# Shaping a minibinder against a baseplate J/gp47 protein

The target was a baseplate J/gp47 family protein from Symbiopectobacterium, possibly a single domain of it.

Target sequence: MAGVTSAYVYPLRRGLGTVDVVITSADGLPSTDIISALRTYIDDVRPVTAKNTMVLGTTVKTIDITVWVLLNGISLADATAAIITALTDYIKTLAPGDPFIRSQAEMIISQVSGVVDRNITLPAVNVYPVTDENKIEWMRAGNIEVVAL

Starting 68-residue minibinder: GMKKFLEELEKQAKKFAKENFGDKNPEATVTLKSNNSLEVTASTDILFKLVAFIINLALNSKEFLAQQ

Computed backbone of the complex, before any changes:
Amino acid sequence: MAGVTSAYVYPLRRGLGTVDVVITSADGLPSTDIISALRTYIDDVRPVTAKNTMVLGTTVKTIDITVWVLLNGISLADATAAIITALTDYIKTLAPGDPFIRSQAEMIISQVSGVVDRNITLPAVNVYPVTDENKIEWMRAGNIEVVAL
Amino acid sequence: GMKKFLEELEKQAKKFAKENFGDKNPEATVTLKSNNSLEVTASTDILFKLVAFIINLALNSKEFLAQQ
């Protein structure tokens, strides 16, 4: 097996007696081969039922953002670059199953020097990941558009 | 409680990783996240061993075996 891989282990994800695992890849979604190999490995070293442990993959949920800003002392171009960097960094901190919190993103935008006010118009509300027994959504930055008031 | 349980899992997983793989994969990490997950990053073969260790430790803990 090659490369560096990440996994998120969630004790008690489905209540008492459960420990679930989400496999991710640094370059993207893990292959079904890696997911199956982990299931087999866990079963070989500690036979458990799906009731106790599930191994899930991820599916990408792209977050497009449009934000209106009021600026002072900074150009729109410079503010746009800083905001894209800050929001992309925020979205990178989100683990599989973590929601995008609009108010948190607005706080981050407000911390950019020269931003006097801001209003995220897209998404208009928090974005909650869809989770089922076989997959969990993992947020990724999409198109980030900054518009001057 | 839950926070102490998760912190103990993180501590034991870090100890296990250092003791068993520290010289061979210094990039292996275990981090408790704010969403109550343990993020494990390693080469695939070491990742499997770390994940299995965490699962076994958690499922055998008193918190998982306590009467409900």

All structures, and all judgments of whether binding rose, fell or held, came from computation rather than measurement.

The binder's second strand lay alongside a target strand, with Leu38 and Val40 forming backbone hydrogen bonds to target Val9 and Ala7. Its second helix covered a largely hydrophobic surface including target Val19, Val21, Leu38 and Tyr41. Its first and third helices rested around target Pro11 and Leu12. Each variant was compared with the current lead, initially this design.

## 1. Glu39Asp/Ile55Met

By the calculations, Glu39Asp/Ile55Met appeared to compromise binding. On the strand, the shorter aspartate still touched target Tyr8 but lost glutamate's hydrogen bond to it. In the second helix, Met55 kept isoleucine's hydrophobic partners and added target Thr53. Either substitution could have been responsible.

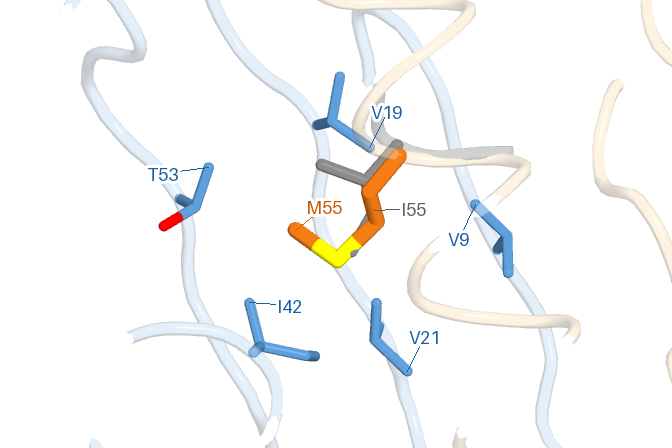
Ile55Met near target Val19, Val21, Ile42 and Thr53, with the old side chain gray, the new one orange and target residues blue. Throughout, dashed lines are the polar contacts of just the one model drawn; only those that persist from model to model count as bonds in the text.

## 2. Leu6Phe/Glu39Gln/Leu59Gln

I read Leu6Phe/Glu39Gln/Leu59Gln as a non-event for predicted binding. Phe6 stayed on target Pro11, and Gln39 preserved the hydrogen bond to Tyr8. In the second helix, Gln59 exchanged contacts with target Arg46 and Asn52 for Thr49 and a hydrogen bond to the Gly17 backbone, suggesting that this site accepted polar groups.

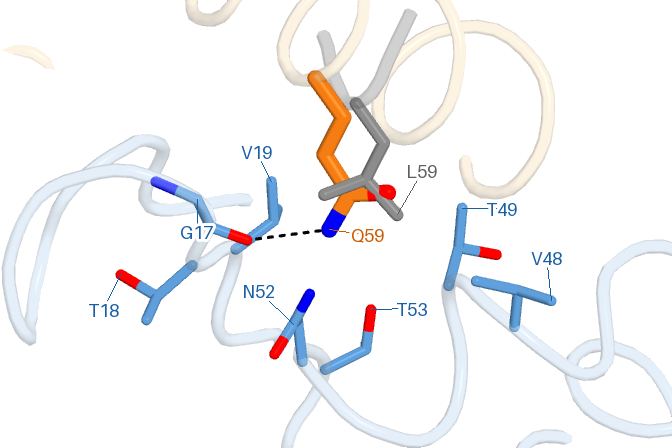
Leu59Gln near target Gly17, Val19 and Thr49.

## 3. Leu9Phe/Leu38Val/Ala42Met

What Leu9Phe/Leu38Val/Ala42Met produced was far weaker predicted binding. Previously, Leu9 had touched target Pro11, while Leu38 and Ala42 sat on the pairing strand. The variant could not be placed reliably on the target, so contacts offered no explanation.

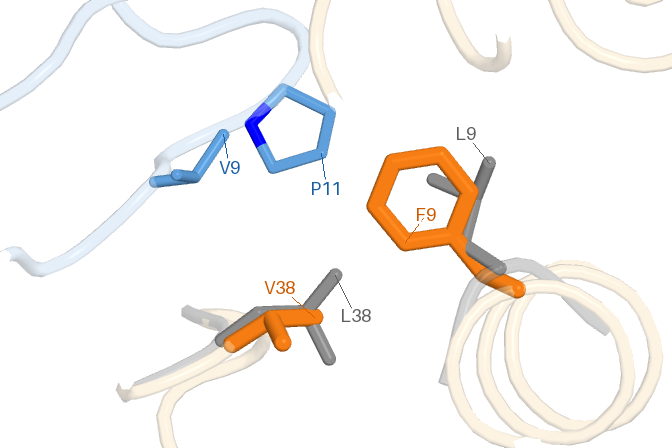
Leu38Val and Leu9Phe with target Val9 and Pro11.

## 4. Leu38Ile/Glu39Lys

In the models, Leu38Ile/Glu39Lys appeared to boost binding, and it became the current lead. Ile38 retained the backbone bond to target Val9, while Lys39 lay against Tyr8 without glutamate's hydrogen bond, which was evidently dispensable. Isoleucine's β-branched side chain favors strands, and lysine's long chain suits an aromatic face, but neither was tested alone.

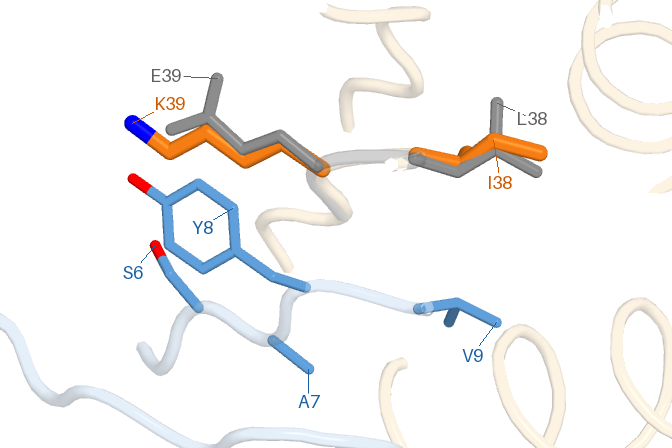
Glu39Lys and Leu38Ile beside target Ser6 through Val9.

## 5. Leu47Ile/Leu65Ala

Leu47Ile/Leu65Ala was, as I see it, neutral for computed binding. In the second helix, Ile47 shifted along the target strand, gaining Val4 and leaving Ala7, apparently an even exchange. Position 65 had no lasting target contact with either side chain.

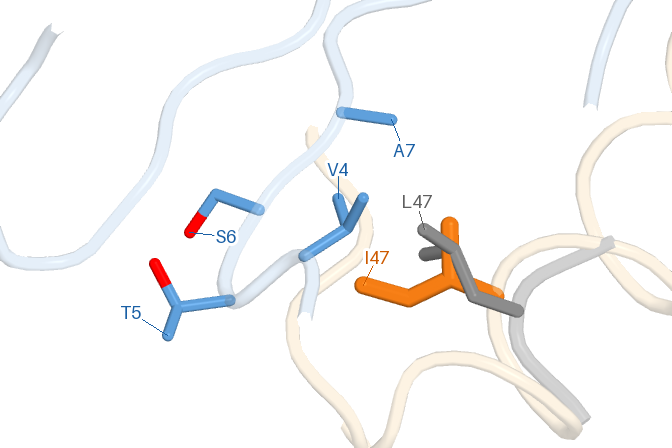
Leu47Ile against target Val4 through Ala7.

## 6. Met2His/Ile38Lys/Ala52Val

Met2His/Ile38Lys/Ala52Val produced much weaker modelled binding. His2 largely gave up methionine's contact with target Leu12, and Val52 added Val45 to its contact with target Tyr41. Lys38 kept the backbone bond but brought charge near hydrophobic target Val9. Lost packing, crowding and poorly solvated charge were all plausible causes.

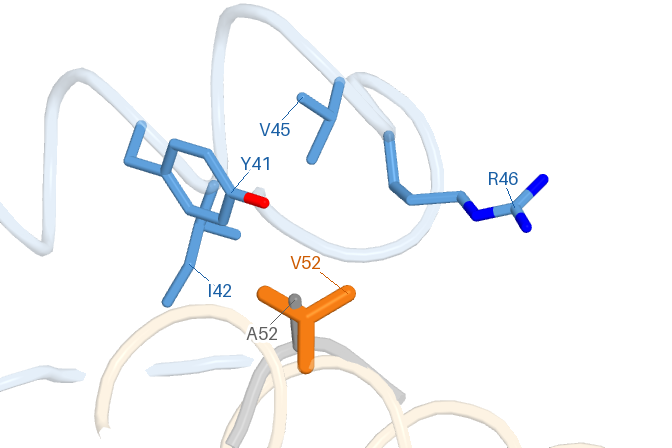
Ala52Val near target Tyr41 and Val45.

## 7. Lys39Arg/Leu47Lys

Computationally, Lys39Arg/Leu47Lys appeared neutral. Arg39 added hydrogen bonds to target Ser6 and Tyr8, and Lys47 formed one to Thr5 while still covering Ser6 and Ala7. Such bonds may gain little when they merely replace bonds to water.

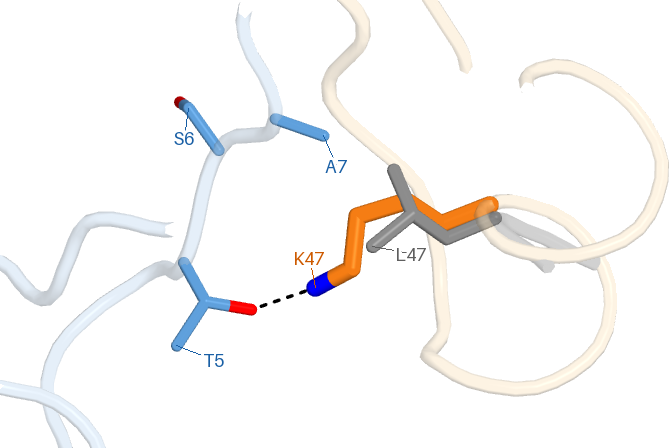
Leu47Lys beside target Thr5, Ser6 and Ala7.

## 8. Val51Ala/Leu59Phe

I took Val51Ala/Leu59Phe to leave predicted binding about level. In the second helix, Ala51 lost valine's contact with target Val21 and only grazed Val9. Phe59 left target Arg46 and spread over Gly17, Val19, Thr49 and Ala50. The changes may have offset each other, or both mattered little.

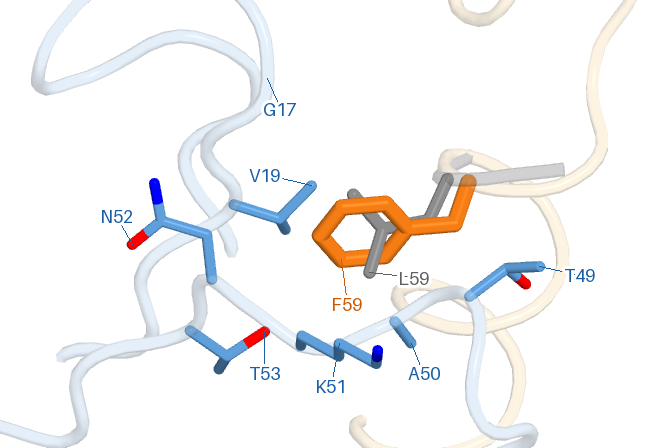
Leu59Phe near target Gly17, Val19, Thr49 and Ala50.

## 9. Asn35Asp/Leu47Tyr/Phe48Trp

What Asn35Asp/Leu47Tyr/Phe48Trp gave was a large drop in expected binding. Loop residue Asn35 had hydrogen-bonded to target Asp98; aspartate bonded to Tyr10 instead and put a negative charge near Asp98, probably causing repulsion. Tyr47 lost target Ser6, and Trp48 added bulk without gaining partners, so crowding might also have contributed.

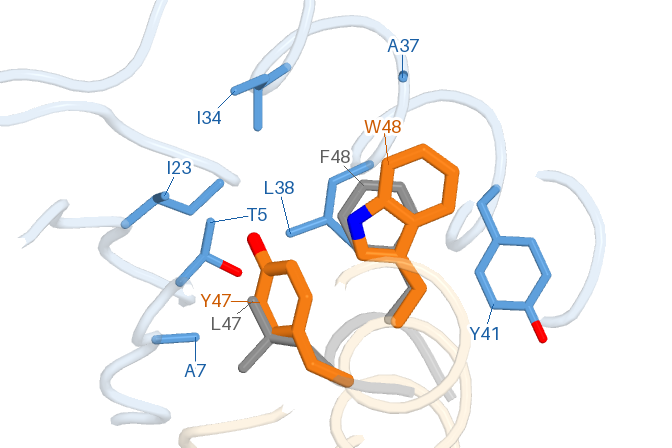
Phe48Trp and Leu47Tyr near target Thr5, Ala7, Leu38 and Tyr41.

## 10. Phe48His/Gln68Leu

According to the prediction, Phe48His/Gln68Leu compromised binding. His48 met the same target residues as phenylalanine (Ala37, Leu38 and Tyr41), but its polar ring probably suited this hydrophobic patch less well. Terminal Leu68 also moved from target Leu16 to Leu12, and binder Phe64 lost Pro11 and Leu12, leaving the cause uncertain.

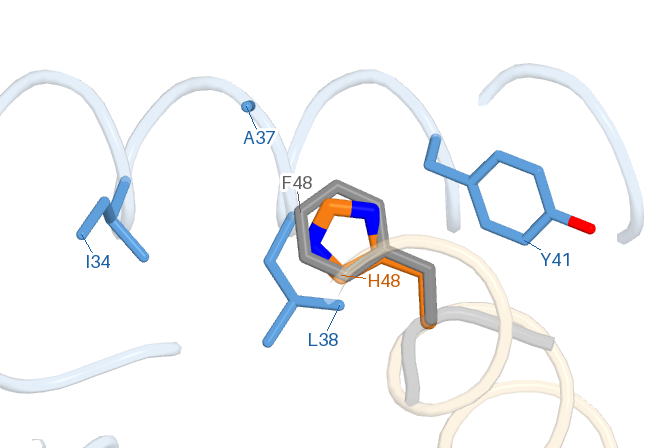
Phe48His facing target Ile34, Ala37, Leu38 and Tyr41.

## 11. Asn36Glu/Val51Phe

To my eye, Asn36Glu/Val51Phe was a heavy loss for modelled binding. Strand position 36 remained marginal to the interface. Phe51 added target Ala7 and Leu38 to valine's partners, but binder Leu47 lost Ser6 and Ala7. The ring may have wedged the helix away from the target strand.

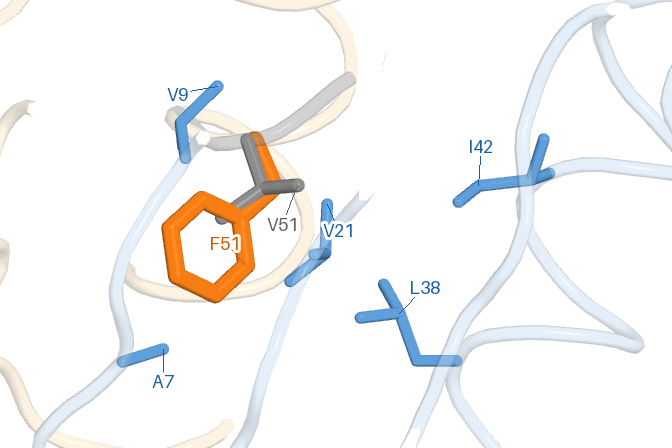
Val51Phe among target Ala7, Val9, Val21 and Leu38.

## 12. Phe48Ile/Ile55Val/Leu59His

Phe48Ile/Ile55Val/Leu59His produced tighter predicted binding and became the current lead. Ile48 released target Ala37 but held Leu38 and Tyr41. Val55 moved from target Val21 and Ile42 to Val19 and Thr53. His59 kept Val19, left Arg46, reached Thr49 and Asn52, and hydrogen-bonded to Thr53.

Binder Asn56 also switched its hydrogen bond from target Arg46 to Thr49, and binder Thr44 reached Ile34. Smaller side chains may have let the helix settle differently, though no single substitution could be credited.

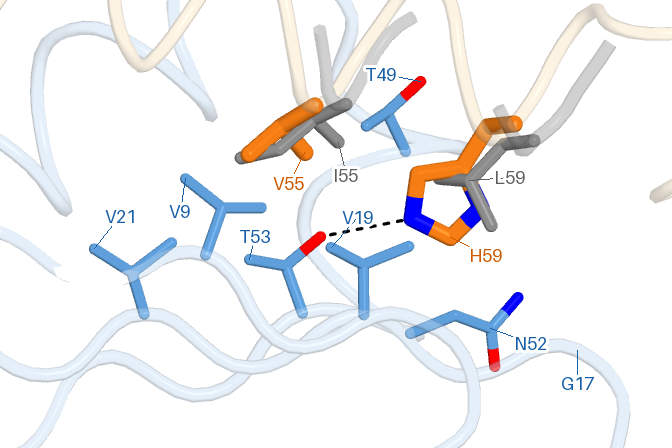
Leu59His and Ile55Val near target Val19, Thr49, Asn52 and Thr53.

## 13. Phe5Met/Leu47Ala/Ala58Lys

By the calculations, Phe5Met/Leu47Ala/Ala58Lys appeared neutral. Met5 left target Pro11, and Ala47 retained only Thr5 of leucine's three partners. Lys58 reached target Pro11 and Val19, where alanine had hardly made contact. The lost contacts were seemingly minor or compensated.

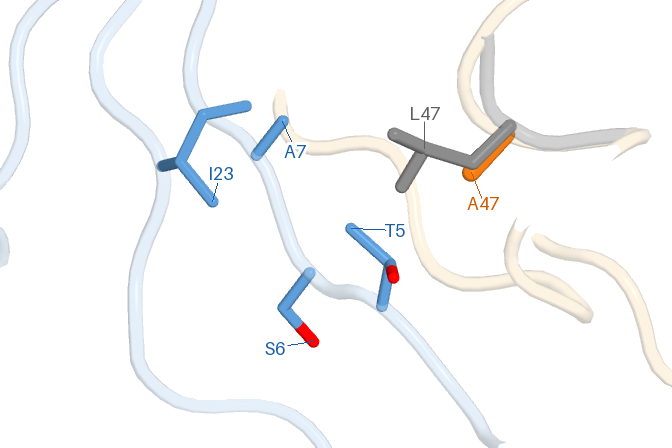
Leu47Ala beside target Thr5, Ser6 and Ala7.

## 14. Leu47Val/Ile48Trp/Gln67Met

I read Leu47Val/Ile48Trp/Gln67Met as a loss for computed binding. Val47 kept only target Thr5, as alanine had, and Met67 moved from Leu16 to Leu12. Trp48 gained no partners, while binder Thr44, Val51 and Asn56 each lost one. Tryptophan may have been too bulky for the helix to seat closely.

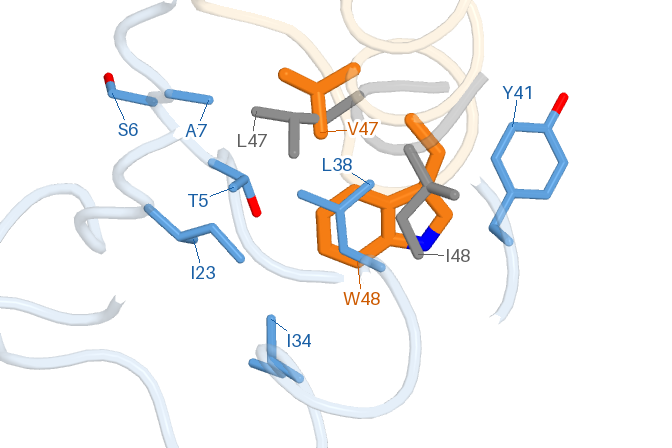
Ile48Trp and Leu47Val near target Thr5, Ile34, Leu38 and Tyr41.

## 15. Val40Tyr/Asn60Phe/Gln67Phe

What Val40Tyr/Asn60Phe/Gln67Phe produced was far weaker expected binding. Tyr40 kept the backbone bond to target Ala7 and added contact with Val9, possibly crowding the strand. Phe60 could not replace asparagine's hydrogen bond to target Arg46, and Phe67 shifted from Leu16 to Leu12. Their effects could not be separated.

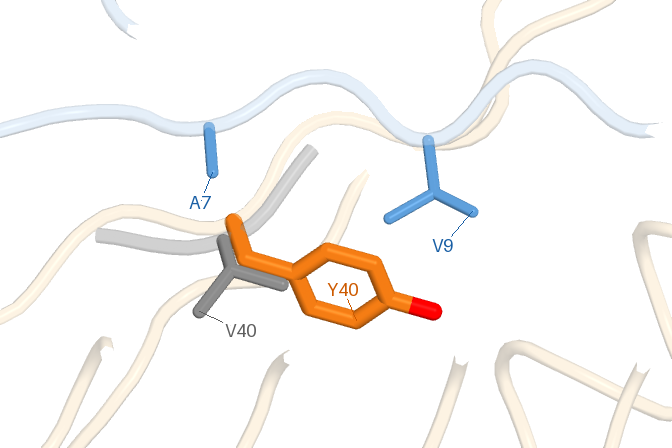
Val40Tyr beside target Ala7 and Val9.

## 16. Lys33Glu/Ile38Phe/Phe64Ile

In the models, Lys33Glu/Ile38Phe/Phe64Ile appeared to preserve binding. Position 33 still only brushed target Tyr8, and Phe38 added packing against Val9 and Pro11. In the third helix, Ile64 traded target Thr18 for Pro11 and made a backbone bond to Gly17. Positions 38 and 64 apparently accepted more than one hydrophobic shape.

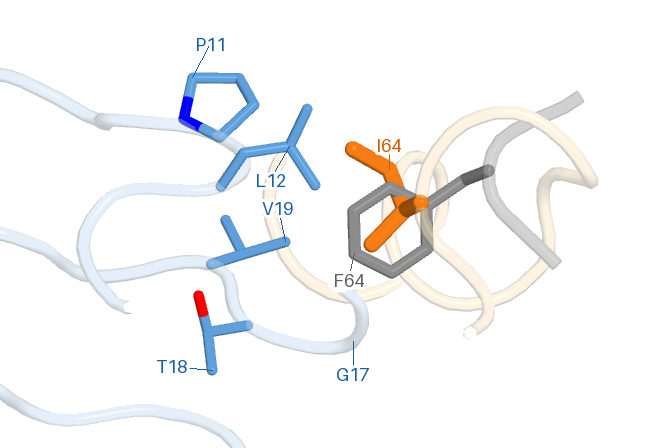
Phe64Ile near target Pro11, Leu12, Gly17 and Val19.

## 17. Asn25Leu/Ala58Lys

Asn25Leu/Ala58Lys was, as I see it, a loss for predicted binding. Loop position 25 stayed clear of the target. Lys58 again reached target Pro11 and Val19, and binder Phe5 lost Pro11. Since Lys58 had been tolerated in variant 13, the contacts did not explain the decline.

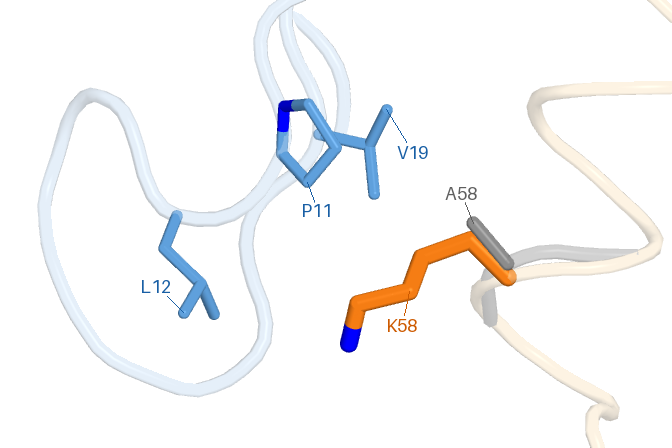
Ala58Lys near target Pro11, Leu12 and Val19.

## 18. Phe5Met/Leu47Ala/Phe64Lys

Phe5Met/Leu47Ala/Phe64Lys produced essentially unaltered modelled binding. Met5 and Ala47 shed the same contacts as before, and Lys64 abandoned phenylalanine's packing on target Leu12 and Gly17 through Val19. That packing seemed dispensable, although new contacts, including binder Thr44 and Asp45 with target Met1, may have compensated.

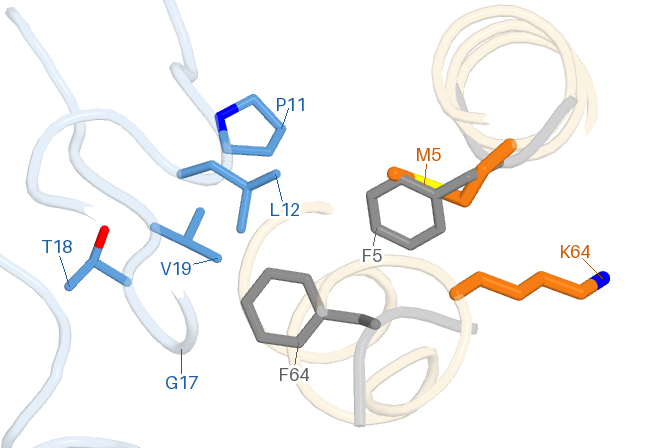
Phe64Lys and Phe5Met near target Pro11, Leu12, Gly17 and Val19.

## 19. Lys4Ser/Glu27Lys

Computationally, Lys4Ser/Glu27Lys appeared neutral. Neither position had engaged the target consistently, and afterwards loop residue Lys27 merely grazed target Val4. Both probably lay too far out to matter.

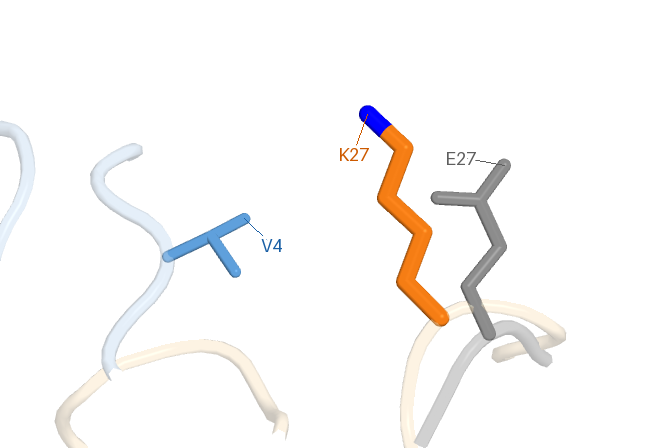
Glu27Lys near target Val4.

## The final design and what the target favored

The best design was variant 12, carrying Leu38Ile/Glu39Lys and Phe48Ile/Ile55Val/Leu59His. Its predicted binding was far better than the start's, and its interface was modelled with confidence.

Final sequence: GMKKFLEELEKQAKKFAKENFGDKNPEATVTLKSNNSIKVTASTDILIKLVAFIVNLAHNSKEFLAQQ

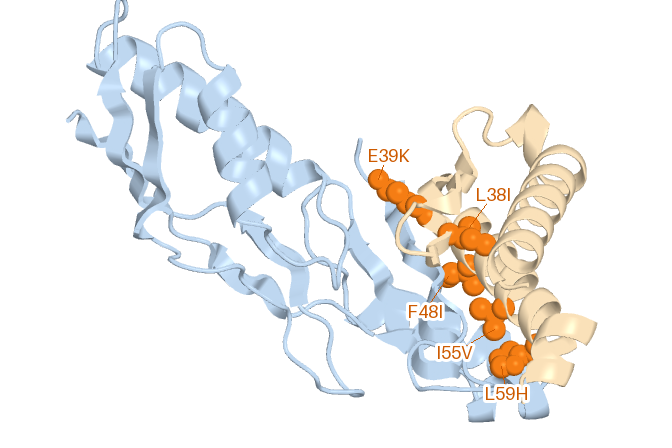
The final complex, with the target pale blue, the binder pale orange and side chains that differ from the start as orange spheres.

The predictions favored a paired strand backed by a closely seated helix, although grouped substitutions made every single-position preference an inference. Binder residues 38, 40 and 42 made backbone bonds to target Val9, Ala7 and Thr5. Isoleucine or phenylalanine suited position 38, valine 40, and lysine or arginine 39, against target Tyr8.

Along the second helix, the predictions favored modest aliphatic side chains at 48, 51, 52 and 55, facing target Val19, Val21, Leu38 and Tyr41. The favored polar set was His59, Asn56 and Asn60, bonding to target Thr53, Thr49 and Arg46, with Asn35 bonding to Asp98. Binder positions 5, 47 and 64 were more forgiving.

The features to avoid, judging from variants predicted to bind worse, were large rings at binder positions 40, 51 and 60, tryptophan or histidine at 48, lysine at 38, and negative charge beside target Asp98.